# Designing a minibinder against a Kocuria nucleoside deaminase

How can a small protein cover a surface that is both greasy and polar? This site on a nucleoside deaminase from Kocuria mixes hydrophobic side chains with charged groups and exposed backbone. Burying the hydrophobic parts is generally favorable, but every polar group taken out of water needs a new partner.

Target sequence: MTENPLTDAETALLRRSVEIAAAAREAGNHPFGALVADEYGEIVAEAGNHALPPDGDPTQHAELRAVAAAVRAIGPERMRRATLFTSAEPCAMCTGAAYWTGVGRIVYGLAESSLLALTGAHEQNPTLDLPCREVLRHGQREIAVLGPRLEDEAARVHEGYWV

Starting binder, 78 residues: DEELEEVLRAVIRDEGFRNVEILEIERISIKQRRRGRPVEVDIYKVKFRDLDTGEVESAFITDEQVERMRRRLRREQQ

The two are predicted to dock like this:
């Protein structure tokens, strides 16, 4: 749902996920970044995309890595009150990771439709055409989803990358 | 073009923004790679205000999305 504005603190956290995306790009990975913040707004895990060789594999998306690290750091009870902030709308795989790790809320920057418009179905970034809200609708608990937000800023990390 | 604005508002509404005011429509040229071949495509960059939250956001929208929505809206008016 996109009806409630983000607080200044939440906006700063989302912007931080975009900064992580930029760092992932600088390191030679796809430009995606994510973090998990607890109920007090404290970052408990950060991750960028790490999908490219030699050290990565295609499942190492920023969101998946962030929620996996977060649940190990703070446990499943605290995850229910935590928020995943991510630079782009999570794919079905990452949405599943958020579901199984128990995060209570997802806030994303760049919509997948906007990303597709910018990338044109690039070979290294295929989409499943299965929105995160649709994935979560089949779940057994409620996870709040806010986004897209900060799309202009979130889009800039992709400029010139998918050519 | 008022028809284009109506179509773009409808596309943005499908993205979850129920009440919006279009602030700017920009036609931008971007470079992509499709099936291993370089291409240059034009897309819309739309700046808008979400009237429910007051936030200003942007969306990137393709010609295919616009044409699909244009056809949908014409059918709904029949």
């Amino acid at each position: 749902m996109t009806e409630n504005p983000l607080t200044d603190a939440e906006t700063a956290l989302l912007r931080r996920s975009v900064e992580i995306a930029a760092a992932a790009r600088e390191a030679g990975n796809h430009p995606f970044g994510a973090l998990v913040a607890d109920e007090y707004g404290e970052i408990v895990a950060e991750a960028g995309n790490h999908a490219l060789p030699p050290d990565g594999d295609p499942t190492q998306h920023a969101e998946l890595r962030a929620v996996a690290a977060a649940v190990r750091a703070i446990g499943p009870e605290r995850m229910r009150r935590a928020t995943l902030f991510t630079s782009a709308e999570p794919c079905a795989m990452c949405t599943g990771a958020a579901y199984w790790t128990g995060v209570g809320r997802i806030v994303y920057g760049l919509a997948e439709s906007s990303l597709l418009a910018l990338t044109g179905a690039h070979e290294q970034n295929p989409t499943l055409d299965l929105p995160c809200r649709e994935v979560l609708r089949h779940g057994q608990r409620e996870i709040a989803v806010l986004g897209p937000r900060l799309e202009d800023e979130a889009a800039r990390v992709h400029e010139g990358y998918w050519v | 073009d008022e028809e284009l604005e109506e179509v773009l508002r409808a596309v943005i509404r499908d993205e979850g923004f129920r009440n919006v005011e279009i602030l700017e429509i920009e036609r931008i040229s971007i470079k992509q790679r499709r099936r291993g071949r370089p291409v240059e495509v034009d897309i819309y960059k739309v700046k808008f205000r979400d009237l429910d939250t007051g936030e200003v956001e942007s969306a990137f929208i393709t010609d295919e999305q616009v044409e699909r929505m244009r056809r949908r809206l014409r059918r709904e008016q029949q």

All structures and outcomes here are computed, so any change in binding is a prediction and not a measurement. Each design is made from, and compared with, the best design so far, called the template. Mutations are always in the binder.

## 1. Thr62Ser

Thr62, in a binder loop, rests against target Ala117. Replacing it with serine is predicted to be helpful, and this design becomes the template.

Ser62 keeps the same contact, so the contacts alone do not explain the gain. Serine is threonine without its methyl group, and a smaller residue may simply fit more easily.

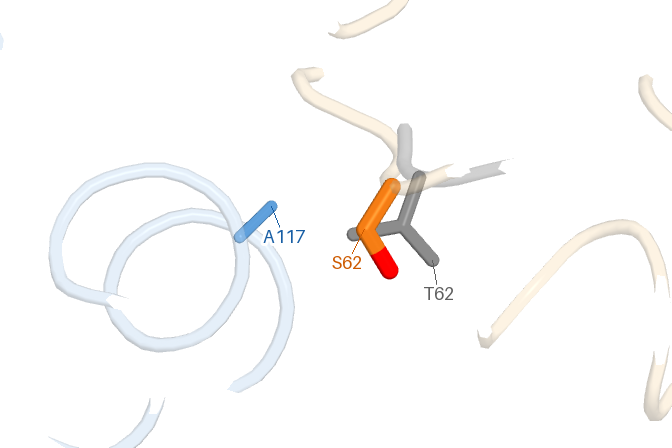
Thr62Ser beside target Ala117, with the old side chain in gray, the new one in orange and the target in blue. The close-ups each come from a single predicted structure, whose polar contacts are dashed; the text goes by what most predictions agree on, which may be fewer bonds.

## 2. Gln65Met

Gln65, on the binder's second helix, only grazes target Ser113 and Ala117. The methionine design ranks about level with the template, which stays.

Met65 settles against target Ser113, but a hydrophobic side chain probably earns little by covering a small polar one.

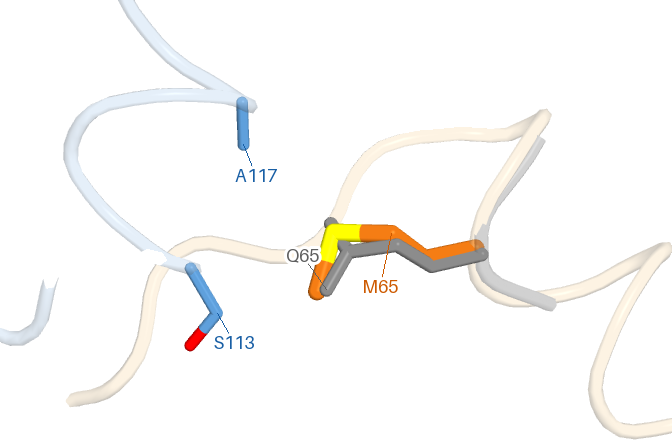
Gln65Met with target Ser113 and Ala117.

## 3. Glu15Arg

Glu15, on the binder's first helix, hydrogen-bonds to target Ser113 and lies near the negative charge of target Glu89. With arginine here the design ranks higher, and the mutation is carried forward.

Arg15 lies against target Ser113 and hydrogen-bonds to both it and Ser114. Binder Gln65 also gains a hydrogen bond to the Ser113 backbone. Relief of charge repulsion and better hydrogen bonding may both contribute.

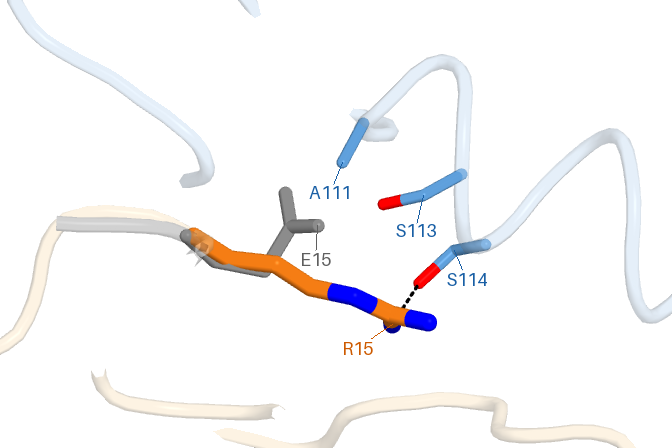
Glu15Arg with target Ala111, Ser113 and Ser114.

## 4. Gln32Lys

From the binder's first strand, Gln32 hydrogen-bonds to the backbone of target Ala117 and Leu118 while touching Leu118 and Thr119. Lysine is predicted to be harmful and is not kept.

Lys32 retains only the contact with target Thr119. The neutral amide seems to match this stretch of backbone better than a charged amine, which is costly to take out of water.

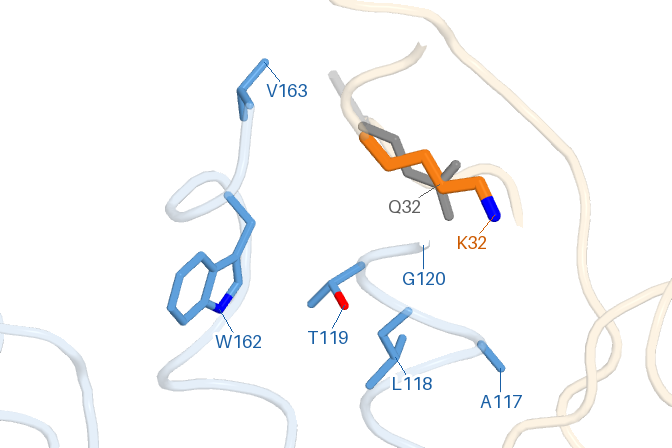
Gln32Lys with target Ala117 to Gly120, Trp162 and Val163.

## 5. Gln32Arg, Glu55Arg and Phe60Tyr

Gln32, with its bonds to the target backbone, now changes along with two residues of the binder's third strand. Glu55 touches target Pro5, hydrogen-bonds to the Leu6 backbone and forms a salt bridge with Arg149. Phe60 sits among target Ser114, Leu118, Glu151 and Ala155, its own backbone hydrogen-bonded to Ser114. This design ranks far lower, and the template stands.

Arg32 loses the bond to target Leu118, and Arg55 puts a positive charge beside target Arg149. Tyr60 keeps most of the ring's contacts and adds a hydrogen bond to target Asp152. Turning a salt bridge into repulsion is a plausible cause, but the three effects cannot be separated.

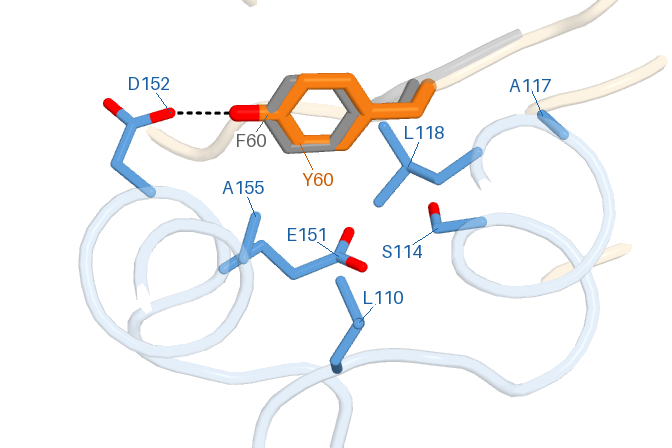
Phe60Tyr among target residues including Ser114, Leu118, Asp152 and Ala155.

## 6. Arg18Leu, Ala59Leu and Ile61Leu

All three original residues make only glancing contact: loop residue Arg18 with target Met1 and, on the third strand, Ala59 with target Ser114 and Glu151 and Ile61 with target Ala117. Together the leucines are predicted to be very harmful, and none is kept.

They add no firm contact, while binder Arg15 stops packing against target Ser113 and binder Glu55 against target Pro5. The binder may sit differently, though no single mutation can be blamed.

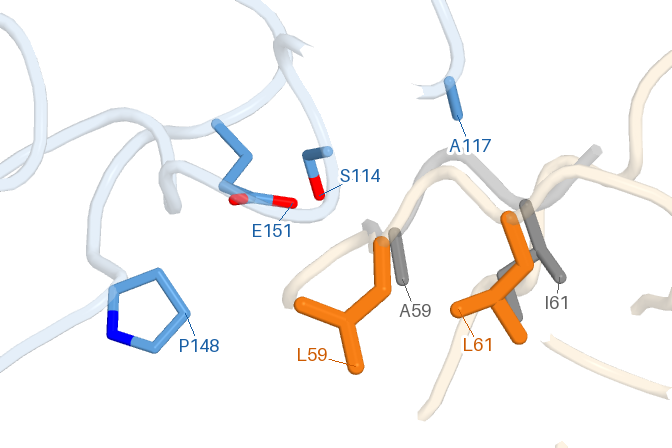
Ala59Leu and Ile61Leu with target Ser114, Ala117, Pro148 and Glu151.

## 7. Gly16Ala, Phe17Trp and Phe60Ile

In a binder loop, Gly16 brushes target Met1 and Thr2, and Phe17 leans on target Pro148. Phe60 spans from target Ser114 and Leu118 to Glu151 and Ala155. The combination ranks lower and is set aside.

Ala16 makes only faint contacts, and Trp17 reaches target Arg149 as well as Pro148. Ile60 holds only target Leu118 and lacks the backbone hydrogen bond. Losses at position 60 may outweigh any gain in the loop, although this design does not isolate them.

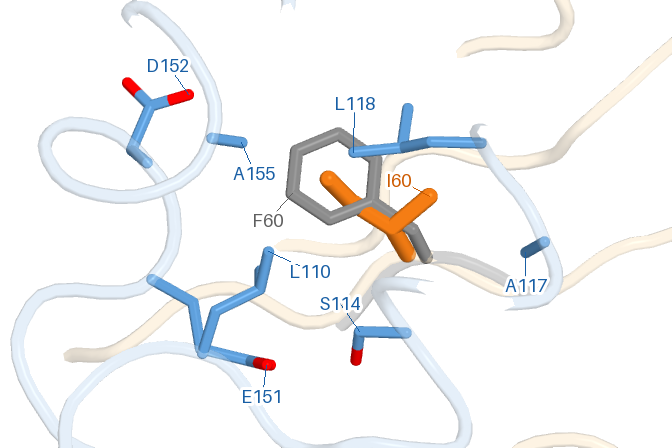
Phe60Ile among target residues including Ser114, Leu118, Glu151 and Ala155.

## 8. Arg33Tyr

Arg33, on the binder's first strand, touches target Val163 and hydrogen-bonds to its backbone. Tyrosine is predicted to be harmless but no improvement, so the template is unchanged.

The ring lies against target Trp162 and Val163 without that bond, and binder Gln32 and Ile43 lose some contact. New packing may roughly offset these losses.

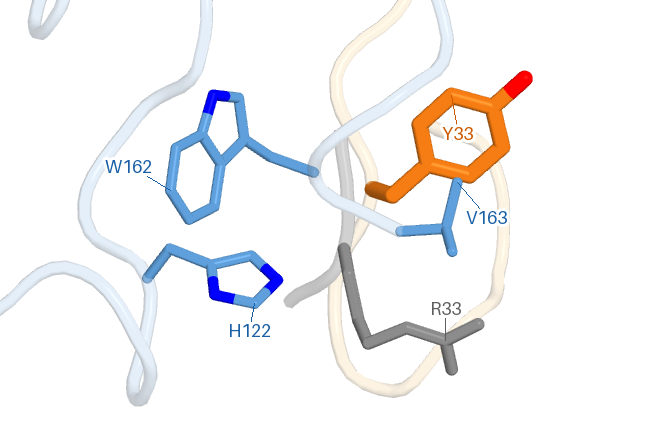
Arg33Tyr with target His122, Trp162 and Val163.

## 9. Ala59Gly

Binder Ala59 is just within reach of target Ser114 and Glu151. Removing its methyl group leaves the ranking about the same, and alanine stays.

Gly59 skims the same residues, which suggests that the methyl contributes little.

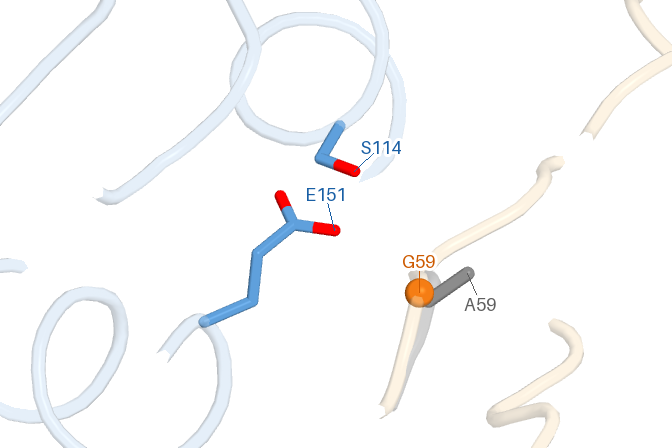
Ala59Gly with target Ser114 and Glu151.

## 10. Arg33Leu

Arg33, the binder's link to target Val163, now becomes leucine. The design ranks alongside the template and does not replace it.

Leu33 contacts target His122 and Val163, and binder Arg68 gains a salt bridge with target Asp129. Since tyrosine is also tolerated, neither the charge nor the hydrogen bond of Arg33 appears essential.

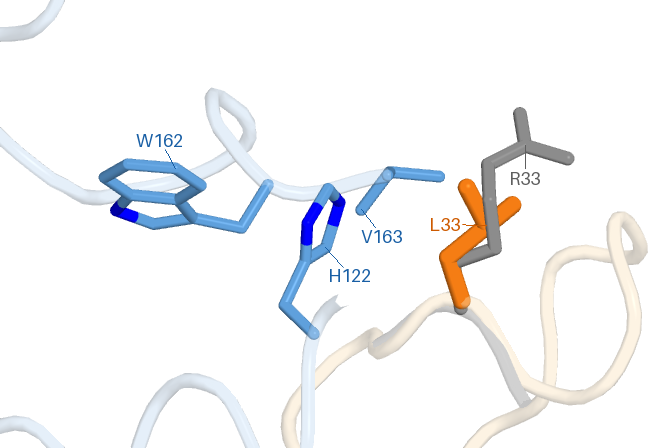
Arg33Leu with target His122, Trp162 and Val163.

## 11. Glu57Ile

Glu57, on the binder's third strand, lies along target Arg149 and hydrogen-bonds to the Leu150 backbone. Isoleucine is predicted to be harmful, so glutamate remains.

Ile57 makes only marginal contact with target Pro148, Arg149 and Glu151, and binder Thr53 comes off target Pro5. The cost could come from lost contacts or from placing a branched hydrophobic group in polar surroundings.

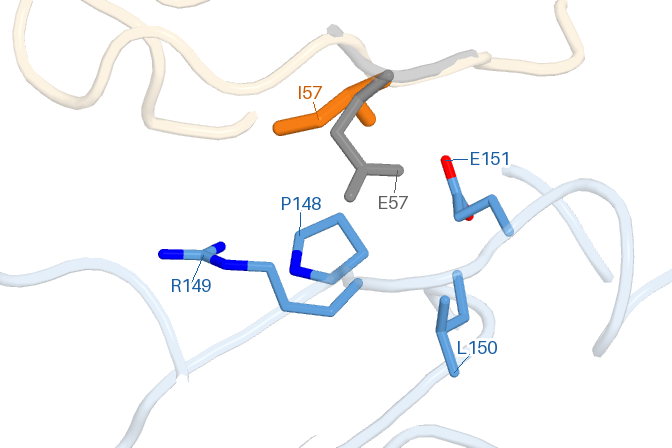
Glu57Ile with target Pro148 to Glu151.

## 12. Ile43Leu

Ile43, on the binder's second strand, presses against target Ala117. With its isomer leucine, the design ranks lower and is dropped.

Leu43 hardly reaches target Ala117 and Leu118. The two side chains are alike in size and hydrophobicity, so the position of the branch probably decides the fit.

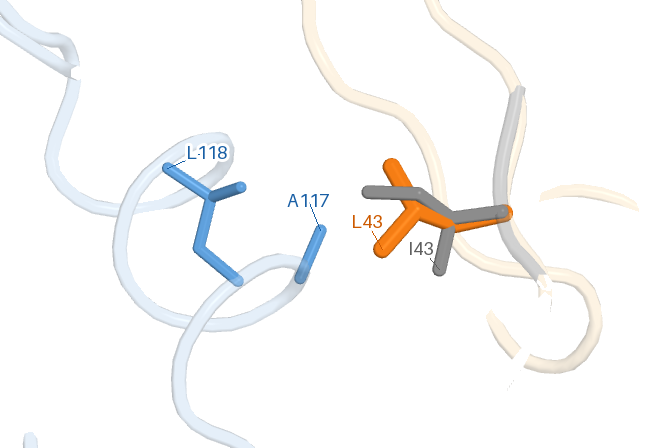
Ile43Leu with target Ala117 and Leu118.

## 13. Glu57Gly

This mutation removes the binder side chain that meets target Arg149 and Leu150. It is predicted to be harmless, with no gain, and the template keeps Glu57.

Gly57 has no lasting contact with the target, so the glutamate's contacts appear dispensable. The penalty in design 11 therefore more likely reflects what isoleucine adds than what it removes.

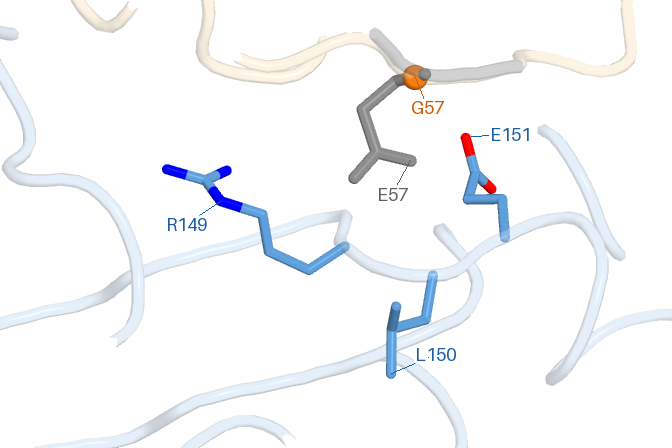
Glu57Gly with target Arg149, Leu150 and Glu151.

## 14. Phe60Leu

Binder Phe60, nestled among target Ser114, Leu118, Glu151 and Ala155, is now mutated alone. The design ranks far lower, and phenylalanine stays.

Leu60 keeps the backbone hydrogen bond and the contacts with target Ser114 and Leu118, but misses Glu151 and Ala155. Hydrophobicity alone seems insufficient: the longer, flat ring probably matters because it bridges two helical segments of the target.

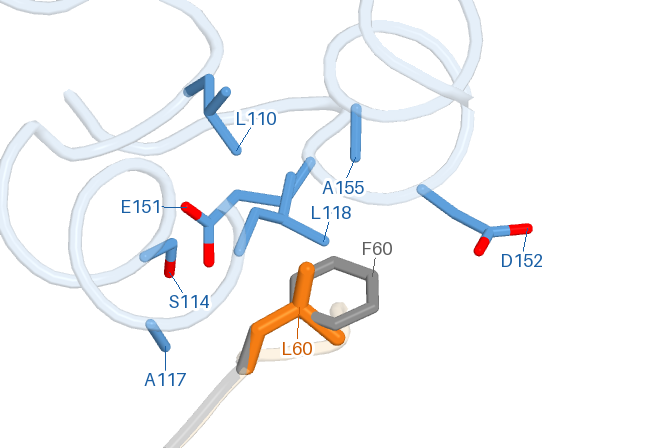
Phe60Leu among target residues including Ser114, Leu118, Glu151 and Ala155.

## 15. Glu5Arg, Ile30Val and Ala59Ser

Glu5, on the binder's first helix, has no stable target contact. Ile30, on the first strand, touches target Leu118, and Ala59 grazes target Ser114 and Glu151. The set is predicted to be helpful, and all three mutations enter the template.

Arg5 still has no stable contact, Val30 keeps target Leu118, and Ser59 forms a hydrogen bond to target Glu151. That bond is an attractive explanation, but no design tests serine alone, so the credit belongs to the group.

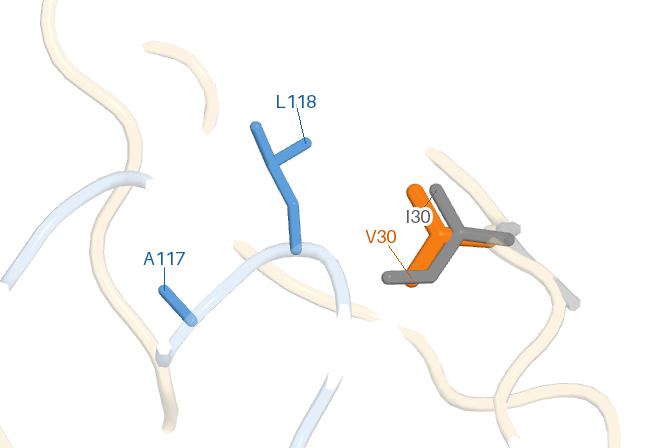
Ile30Val with target Ala117 and Leu118.

## 16. Glu57Arg

In the new template, Glu57 still meets target Arg149 and the Leu150 backbone. The design with the reversed charge ranks lower and is not adopted.

Arg57 lies against target Arg149, positive beside positive. Binder Glu55 loses its salt bridge to that arginine, and target Ser114 trades its hydrogen bond with binder Phe60 for one with binder Ser59. Because glycine is tolerated here, repulsion and disturbed neighbors are likelier causes than the missing glutamate.

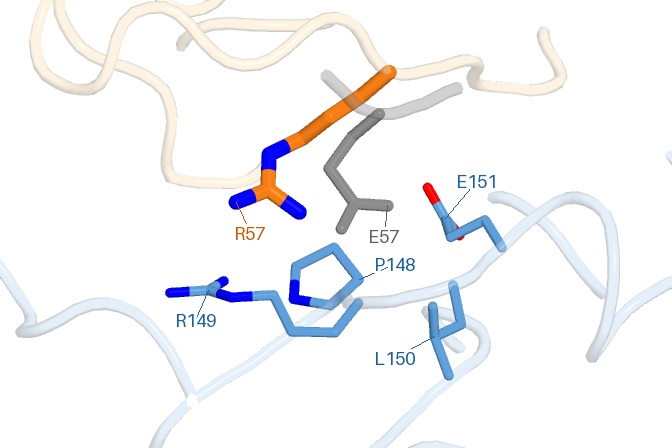
Glu57Arg with target Pro148 to Glu151.

## 17. Arg18Gln, Val30Lys and Phe60Asn

Binder Arg18 has no persistent contact, Val30 touches target Leu118, and Phe60 contacts target Ser114, Leu118, Glu151, Asp152 and Ala155. These mutations are predicted to be very harmful, and the template is retained.

The binder cannot be placed reliably, so its new contacts are unknown. Putting polar residues at two hydrophobic positions beside target Leu118 is a likely cause, but the individual effects are unresolved.

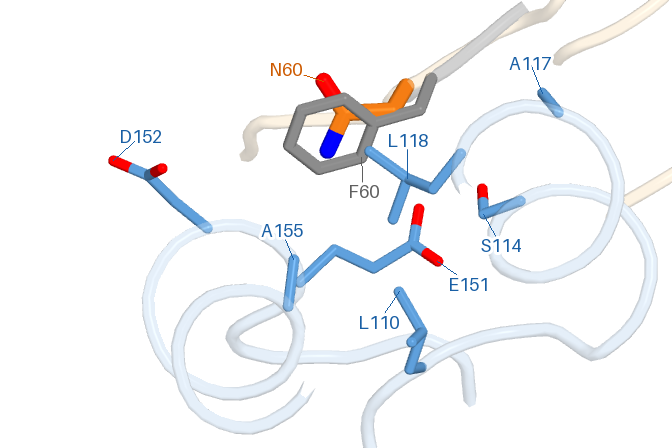
Phe60Asn, overlaid on the template's pose, with target residues including Ser114, Leu118 and Ala155.

## 18. Ser62Tyr

Binder Ser62 sits against target Ala117. Tyrosine in its place ranks far lower, so serine remains.

Again the predicted placement is too uncertain to give contacts. With serine ahead of threonine and tyrosine far behind serine, a reasonable inference is that this position has little room.

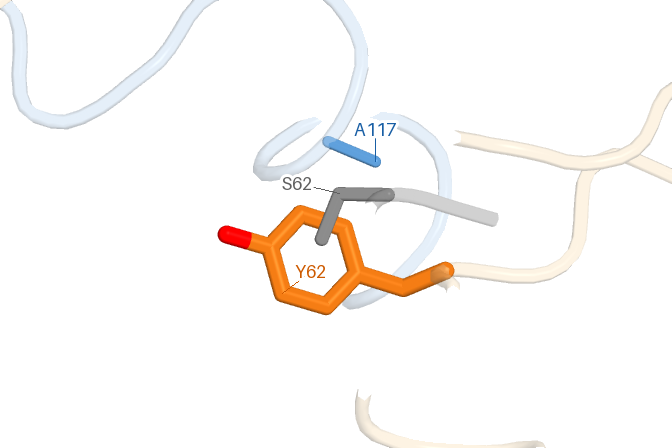
Ser62Tyr beside target Ala117.

## The best design

Design 15 is the overall best and ranks far higher than the start. It carries Glu5Arg, Glu15Arg, Ile30Val, Ala59Ser and Thr62Ser, and its interface is predicted with confidence.

Final sequence: DEELREVLRAVIRDRGFRNVEILEIERISVKQRRRGRPVEVDIYKVKFRDLDTGEVESSFISDEQVERMRRRLRREQQ

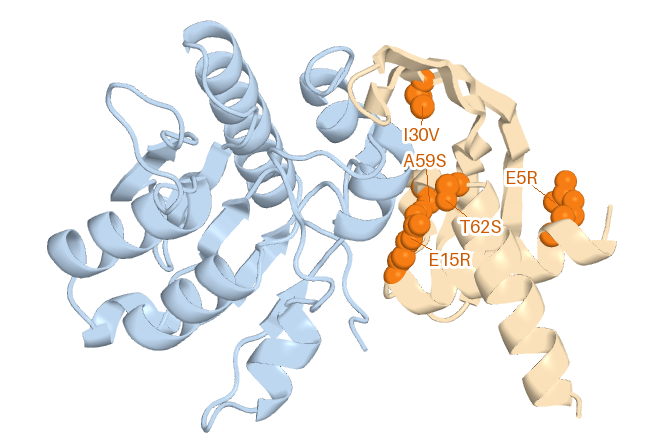
The final complex, with the target in pale blue, the binder in pale orange and the side chains that differ from the start as orange spheres.

## What this target wants from a binder

The predictions favor a closely fitted hydrophobic center around target Ala117 and Leu118. Binder position 60 does best with phenylalanine and position 43 with isoleucine, and even leucine is a poor substitute at either. Val30 adds to this packing, while position 62 favors a residue as small as serine.

Around that center, they favor matched polar groups on the binder: Gln32 for the target backbone at Ala117 and Leu118, and Arg15 for target Ser113 and Ser114. Binder Glu55 opposite target Arg149 and binder Ser59 opposite target Glu151 also look suitable, although both are tested only in combinations. The salt bridge from binder Lys45 to target Asp152 is modelled but untested. Binder positions 33 and 65 tolerate the replacements tried.

The changes to avoid, according to the predictions, are positive charge near target Arg149, isoleucine at binder position 57, lysine in place of the Gln32 amide, bulk at position 62 and loss of the Phe60 ring.